# Designing a minibinder for a putative pterin-4-alpha-carbinolamine dehydratase

Target, from a Gammaproteobacteria bacterium: MPDSTPPLANQACEACRPDSPSVPEADWRPLLGQLDDWEIVKEDGVPMLRRRIAVKNFVAALALATRIGDLAEAEDHHPRLVVEYGSVEVYWWTHAIGGLHRNDFIMAARTDALVL

Starting binder: METDIFLSEEDLNDKEVIKELRKFVKKFKETHKGSPEIFFFINENGIFFSPDLEKLKDGRYYLLLIAN

Modelled complex:
């Protein structure tokens, strides 16, 4: 029987509290392997998932940012977005824990699904 | 939610860009009714520059939307 674990994009986000565990660093690479062009960067000691998504122009960048925003509202989990002509840069992390929760990887995978 | 938006002078002079940016800012305000921090205002006549507007050294304009 194949493993029944669903793809990250199809997994449910769970409620996160300040004492929720972060994803151990040992698990980052396997989870990144399920994503498109994401990397983990640190800003002020906080690890974040980051992807720069190329788009056609500024209007396309706003349209994509809107779709990511709708996703964020649906899950009550919000990214940082950087919008400019030709790209949207997306950051996922969990403020409550100051780092990466499984939800962040789920949201990154759902972001990938919006691109194609 | 934080959205950093960088605009060239060409972007600011593109009526379709400004139209879509106004829609985006309006939706952000409606979605985040708390205390969104907006560093310049957009009205029906275009972008209304406030005293807090920052033009970057590379010639781009910057808009920051933050909601708690």
């Amino acid at each position: 029987m194949p493993d029944s674990t669903p793809p990250l994009a199809n997994q449910a986000c769970e409620a996160c509290r300040p004492d929720s565990p972060s994803v151990p660093e040992a698990d980052w690479r396997p989870l990144l392997g399920q994503l498109d062009d994401w990397e983990i960067v640190k800003e002020d000691g906080v690890p974040m998932l980051r992807r720069r998504i190329a788009v056609k122009n500024f209007v396309a960048a706003l349209a994509l940012a809107t779709r990511i925003g709708d996703l964020a509202e649906a899950e009550d989990h919000h990214p940082r977005l950087v919008v400019e002509y030709g790209s949207v840069e997306v950051y996922w992390w969990t403020h409550a824990i100051g780092g990466l929760h499984r939800n962040d990887f789920i949201m990154a995978a759902r972001t990938d699904a919006l691109v194609l | 939610m934080e959205t950093d938006i960088f605009l060239s002078e060409e972007d600011l002079n593109d009526k379709e860009v400004i139209k879509e940016l106004r829609k985006f800012v309006k939706k952000f305000k409606e979605t985040h009714k708390g205390s969104p921090e907006i560093f310049f205002f957009i009205n029906e006549n275009g972008i209304f520059f406030s005293p807090d507007l920052e033009k970057l050294k590379d010639g781009r304009y910057y808009l920051l939307l933050i909601a708690n």

Every structure and binding outcome here comes from computation, and none has been measured.

## The first strand and second helix

The first variant is I5M/F6L/K27M. On the binder's first strand, Ile5 contacts target Phe58, and Phe6 lies against target Val82 while hydrogen-bonding to the backbone of Val83. Binder Lys27, in the second helix, meets target Thr66 and forms a salt bridge with Asp70. Predicted affinity falls sharply, and the starting design remains the baseline. No reliable bound arrangement emerges. Methionine cannot keep the salt bridge, which may matter, but the mutations cannot be separated.

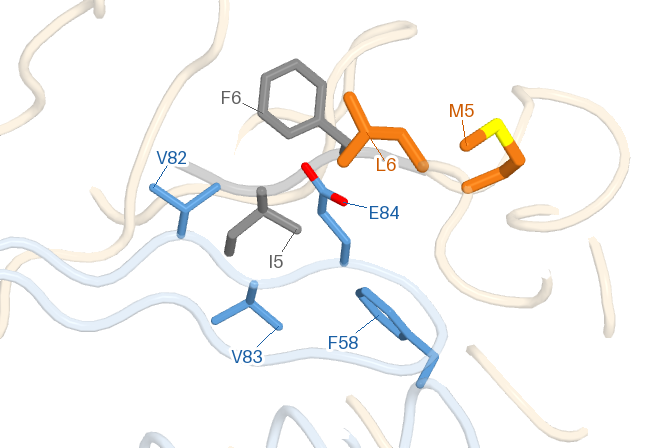
F6L and I5M near target Phe58, Val82, Val83 and Glu84, with old side chains gray, new ones orange and target residues blue. These views use one predicted model apiece and draw its polar contacts as dashes; the discussion ignores those that don't recur across predictions.

E20W/F24N alters the second helix, where Glu20 touches target Val59 and Phe24 covers target Leu62 and Ala65. This is a far poorer predicted binder, with no dependable placement on the target. Small, polar asparagine probably covers that hydrophobic patch badly, and bulky tryptophan may add crowding.

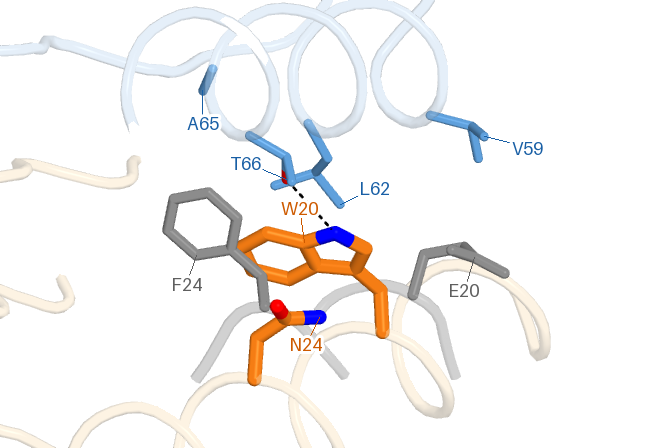
E20W and F24N beside target Val59, Leu62, Ala65 and Thr66.

D11E/F40E changes Asp11, a first-helix residue resting on target Phe58, and Phe40, a loop residue without lasting target contact. Predicted binding is essentially unchanged, so the baseline stays. The longer Glu11 reaches target Tyr85 as well as Phe58, to no evident benefit, and Glu40 makes no persistent contact.

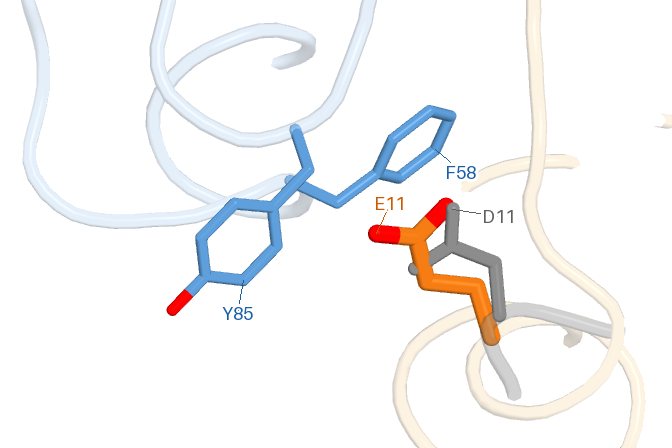
D11E with target Phe58 and Tyr85.

## Along the target's strand and neighboring loop

In E2A/F6Y/R60H, Phe6 changes along with two charged residues: Glu2, on the first strand, pairs with target Arg80, and Arg60, in a loop, pairs with target Glu84. Predicted affinity is lower. Tyr6 keeps the phenylalanine's contacts and Ala2 keeps its backbone bond to target Leu81, but both salt bridges disappear. Lost charge pairing is a plausible cause, though this variant cannot say which pair matters.

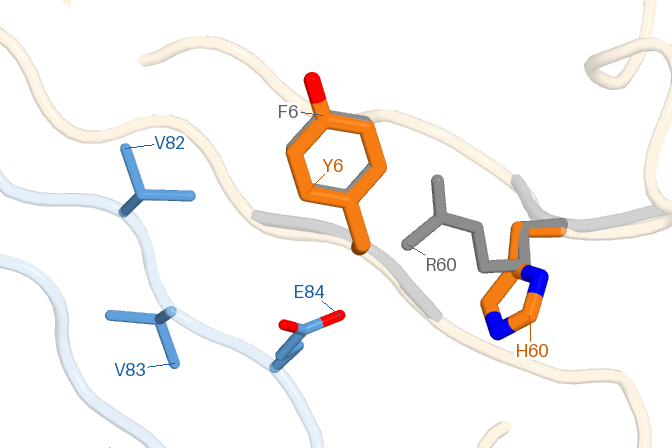
F6Y and R60H near target Val82, Val83 and Glu84.

T3I/H32A replaces Thr3, a strand residue grazing target Leu81 and Val83, and His32, a loop residue grazing target Glu73 and His78. Predicted binding is improved, and this variant becomes the baseline. Ile3 settles against Leu81, while Ala32 only brushes Glu73. Binder Lys33 gains a salt bridge to target Asp76, although binder Met1 leaves Leu81 and Thr31 leaves Glu73. Isoleucine favors strands and suits a leucine neighbor, but the rearranged loop could equally explain the gain.

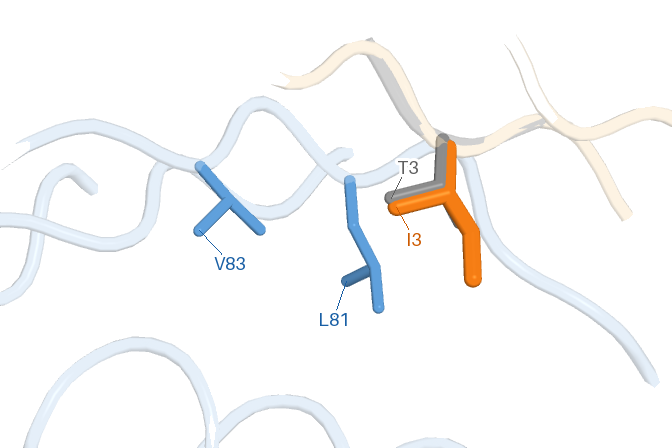
T3I beside target Leu81 and Val83.

E2R/K33G/F40E replaces Glu2 and Lys33, the partners of target Arg80 and Asp76, along with the noncontacting Phe40. The combination is predicted to be harmless, and the baseline is kept. Arg2 lies against Arg80 despite their like charges and retains the backbone bond to target Leu81. Gly33 loses Asp76, while binder Thr31 regains target Glu73. Apparently neither salt bridge is essential.

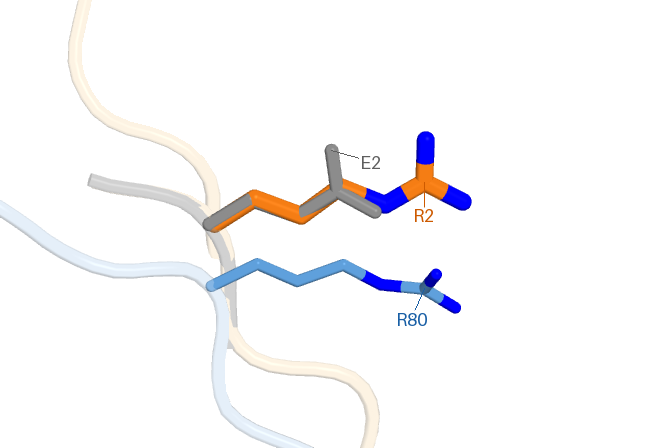
E2R next to target Arg80.

F6M/A32L exchanges Phe6, which sits on target Val82, and Ala32, at the fringe of target Glu73. Predicted affinity falls. Met6 keeps the backbone bond to target Val83 but leaves Val82, and Leu32 presses on Glu73 while binder Lys33 loses its salt bridge. Flexible methionine may brace the strand less well, or leucine may disturb the loop.

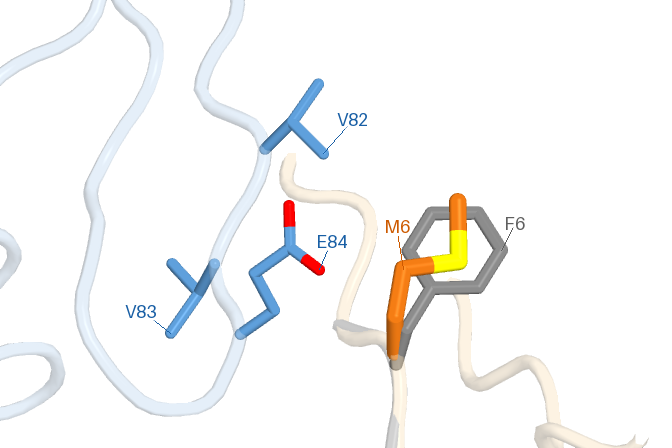
F6M with target Val82, Val83 and Glu84.

## Around the hydrophobic patch

L7R/R60Q changes Leu7, a strand residue against target Phe58, and Arg60, the partner of target Glu84. Predicted binding is greatly reduced, and the complex cannot be modelled with confidence. Putting a charge into a hydrophobic contact and removing one from a salt bridge could each be costly.

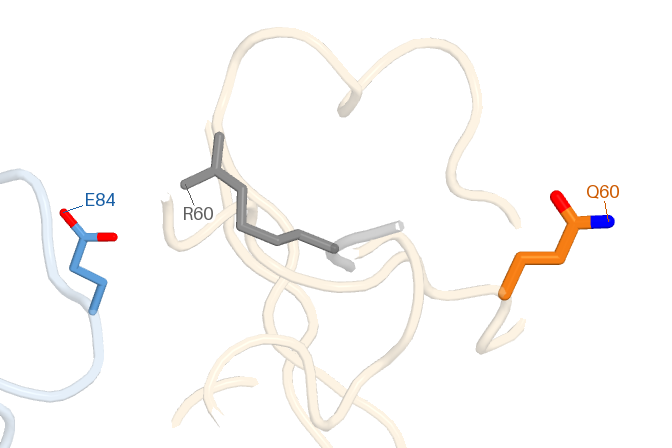
R60Q near target Glu84, with the variant superimposed on the baseline's bound position.

I5M/F24Y revisits Ile5, on target Phe58, and Phe24, which in this baseline spans target Leu62, Ala65 and Thr66. Predicted affinity holds level, and neither mutation is carried forward. Met5 shifts to target Leu62 and Val83, Tyr24 preserves the ring's contacts, and binder Met1 returns to target Leu81. Both replacements can still cover nonpolar surface, which probably explains the tolerance. It also suggests that I5M was not the main problem in the first variant.

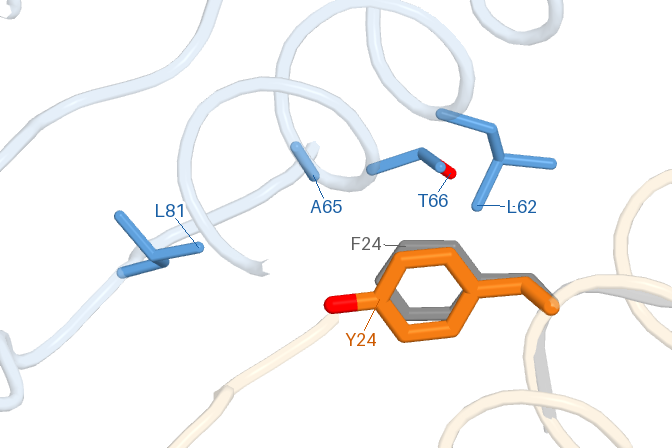
F24Y among target Leu62, Ala65, Thr66 and Leu81.

E2Q/L21Y/F24L alters Glu2, paired with target Arg80, and the helix residues Leu21 and Phe24, which share target Leu62. The result is a poorer predicted binder. Gln2 still touches Arg80, without a salt bridge. Tyr21 only skims Leu62, and Leu24 retains just Thr66. Binder Glu20 moves onto Leu62 and Glu16 leaves target Val59, among other shifts. Since position 2 has already tolerated charge reversal, poorer hydrophobic coverage is the likelier cause.

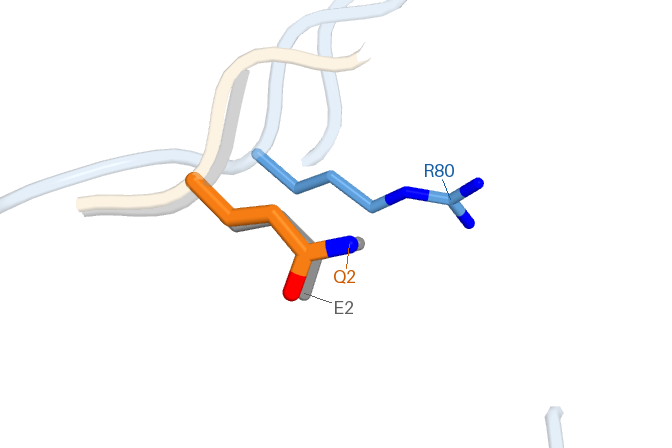
E2Q beside target Arg80.

## The strand pairing and supporting positions

E2R/F6I/D11E changes the binder residues lying against target Arg80, Val82 and Phe58, respectively. Predicted affinity rises, making this the new baseline. Arg2 adds a backbone hydrogen bond to target Pro79, Ile6 keeps the bond to target Val83 but gives up Val82, and Glu11 extends to target Tyr85. Binder Glu16 loses target Val59.

E2R and D11E each appeared earlier in variants that made no difference, so F6I or the combination may be responsible. Methionine also lost Val82, in a poorer variant, so that contact alone cannot explain position 6. Isoleucine, branched close to the backbone, may better hold the strand in shape for pairing.

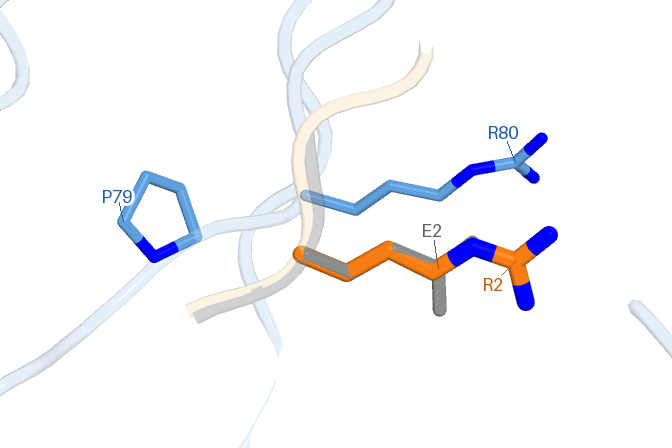
E2R with target Pro79 and Arg80.

K15P/N43K involves Lys15 in the second helix and Asn43 in the second strand, neither consistently touching the target. The pair is predicted to be harmful. The new residues make no lasting contacts either, so the interface offers no explanation. Proline restricts the backbone and may distort the helix.

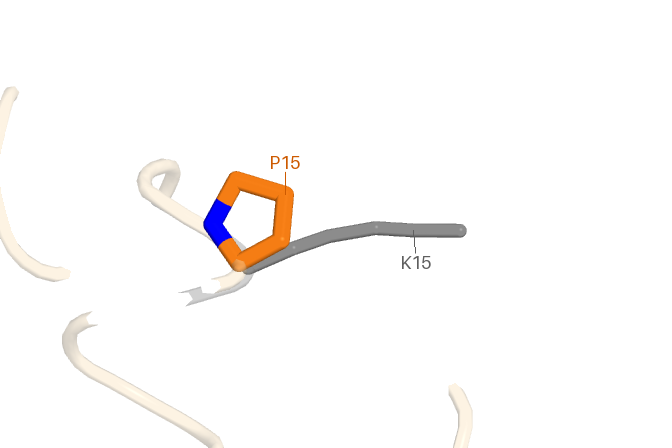
K15P, with no target residue near enough to be drawn.

F28M/I38L also changes residues without stable target contacts, Phe28 in the second helix and Ile38 in a loop. Predicted affinity is much lower. Met28 brushes target Thr66, and Leu38 stays clear of the target. Binder Arg2 loses its bond to target Pro79, and Lys33 loses a hydrogen bond it makes in the baseline to the backbone of target Glu73. The original residues may support the binder's fold, positioning these contacts from behind.

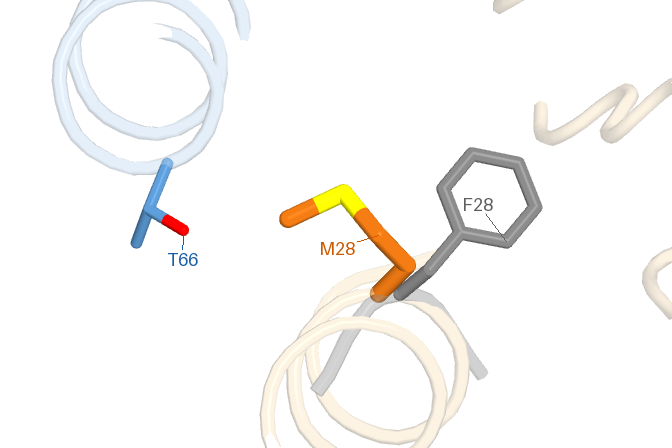
F28M near target Thr66.

## The edges of the interface

E11D/A32F/K33G shortens Glu11, which touches target Phe58 and Tyr85. It also replaces Ala32, close to target Glu73, and Lys33, bonded to Glu73 and Asp76. Predicted binding is reduced. Asp11 loses Tyr85 and Gly33 loses its partners, while Phe32 lies against target Glu73 and His78. Binder Thr31 regains Glu73, but Met1 leaves target Gly69 and Arg2 loses its Pro79 bond. K33G was tolerated before, so the large ring may be displacing the start of the strand, though this is not isolated.

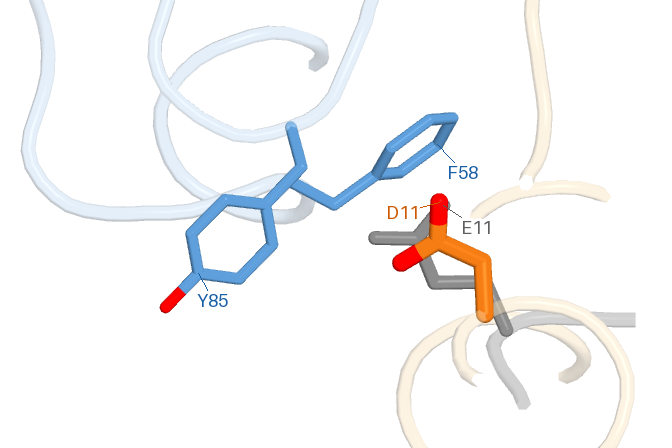
E11D with target Phe58 and Tyr85.

E11Q/R60W removes the charges from Glu11, on target Phe58 and Tyr85, and Arg60, paired with target Glu84. Predicted affinity drops steeply. Gln11 keeps its aromatic neighbors, whereas Trp60 finds no lasting partner. Binder Glu16 regains target Val59, but the Arg2 and Lys33 bonds to the target's backbone disappear. Every variant replacing Arg60 has fared worse, which implicates its salt bridge, although it never changes alone.

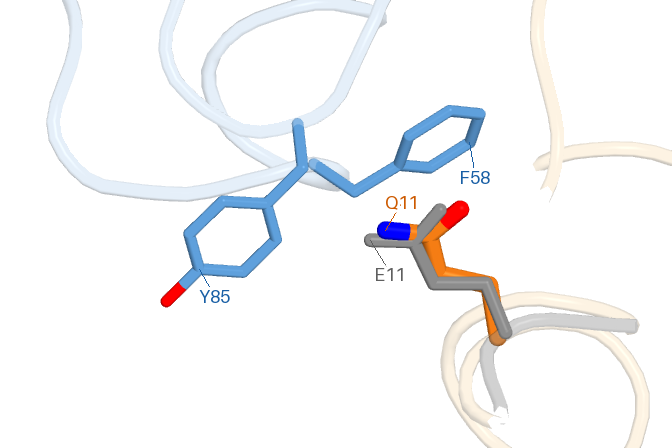
E11Q against target Phe58 and Tyr85.

F24W/T31I changes Phe24, over target Leu62, Ala65 and Thr66, and Thr31, a helix residue just reaching target Glu73. This is predicted to be very harmful. Trp24 stays on Leu62 and hydrogen-bonds to its backbone and to Thr66, but loses Ala65. Ile31 only grazes target Asp70. Binder Ile6 gains target Val82, while Asp4 loses it and Glu11 leaves Phe58 and Tyr85. The larger ring may shift the whole binder, costing more than its hydrogen bonds repay.

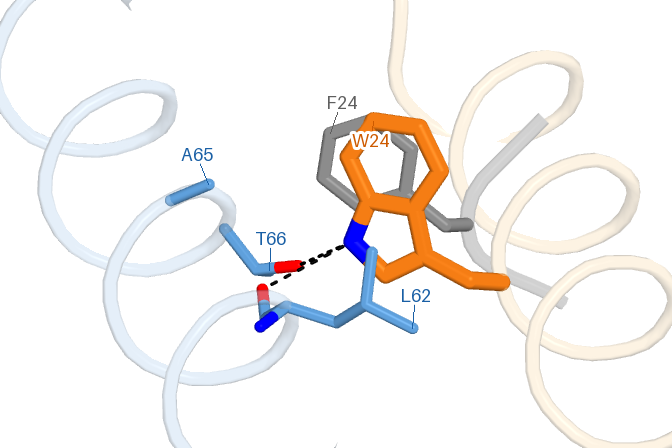
F24W beside target Leu62, Ala65 and Thr66.

## What the target wants

The best design carries E2R/T3I/F6I/D11E/H32A and is a far better predicted binder than the start, with a confidently modelled interface.

Final binder: MRIDIILSEEELNDKEVIKELRKFVKKFKETAKGSPEIFFFINENGIFFSPDLEKLKDGRYYLLLIAN

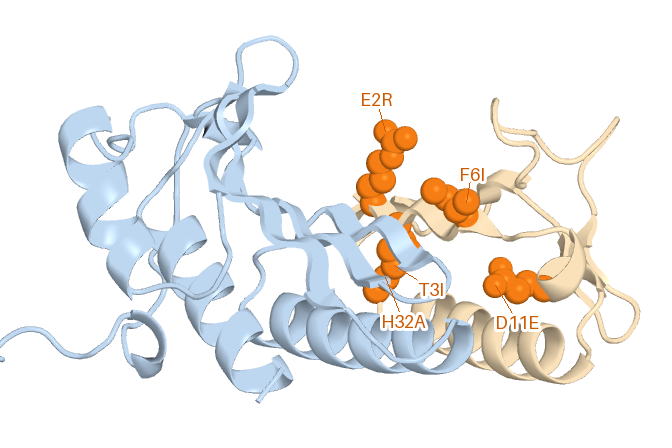
The final complex, with the target pale blue, the binder pale orange and side chains that differ from the start shown as orange spheres.

The predictions favor a binder strand whose positions 2, 4 and 6 pair through the backbone with target Pro79, Leu81 and Val83. Isoleucine suits positions 3 and 6, and position 2 need not be acidic when Asp4 pairs with target Arg80.

They also favor hydrophobic side chains at binder positions 5, 7 and 17 around target Phe58, leucine at 21 against target Leu62, and phenylalanine or tyrosine at 24 across target Leu62, Ala65 and Thr66. Binder Arg60 opposite target Glu84 looks worth keeping, as, less certainly, does Lys27 opposite target Asp70. The best design also has glutamate at 11, reaching target Tyr85, and a small residue at 32.

Choices to avoid, all inferred from combined mutations, are a charge at binder position 7, smaller side chains or tryptophan at 24, bulk at 32, proline at 15, and changes to Phe28 and Ile38, which may support the interface indirectly.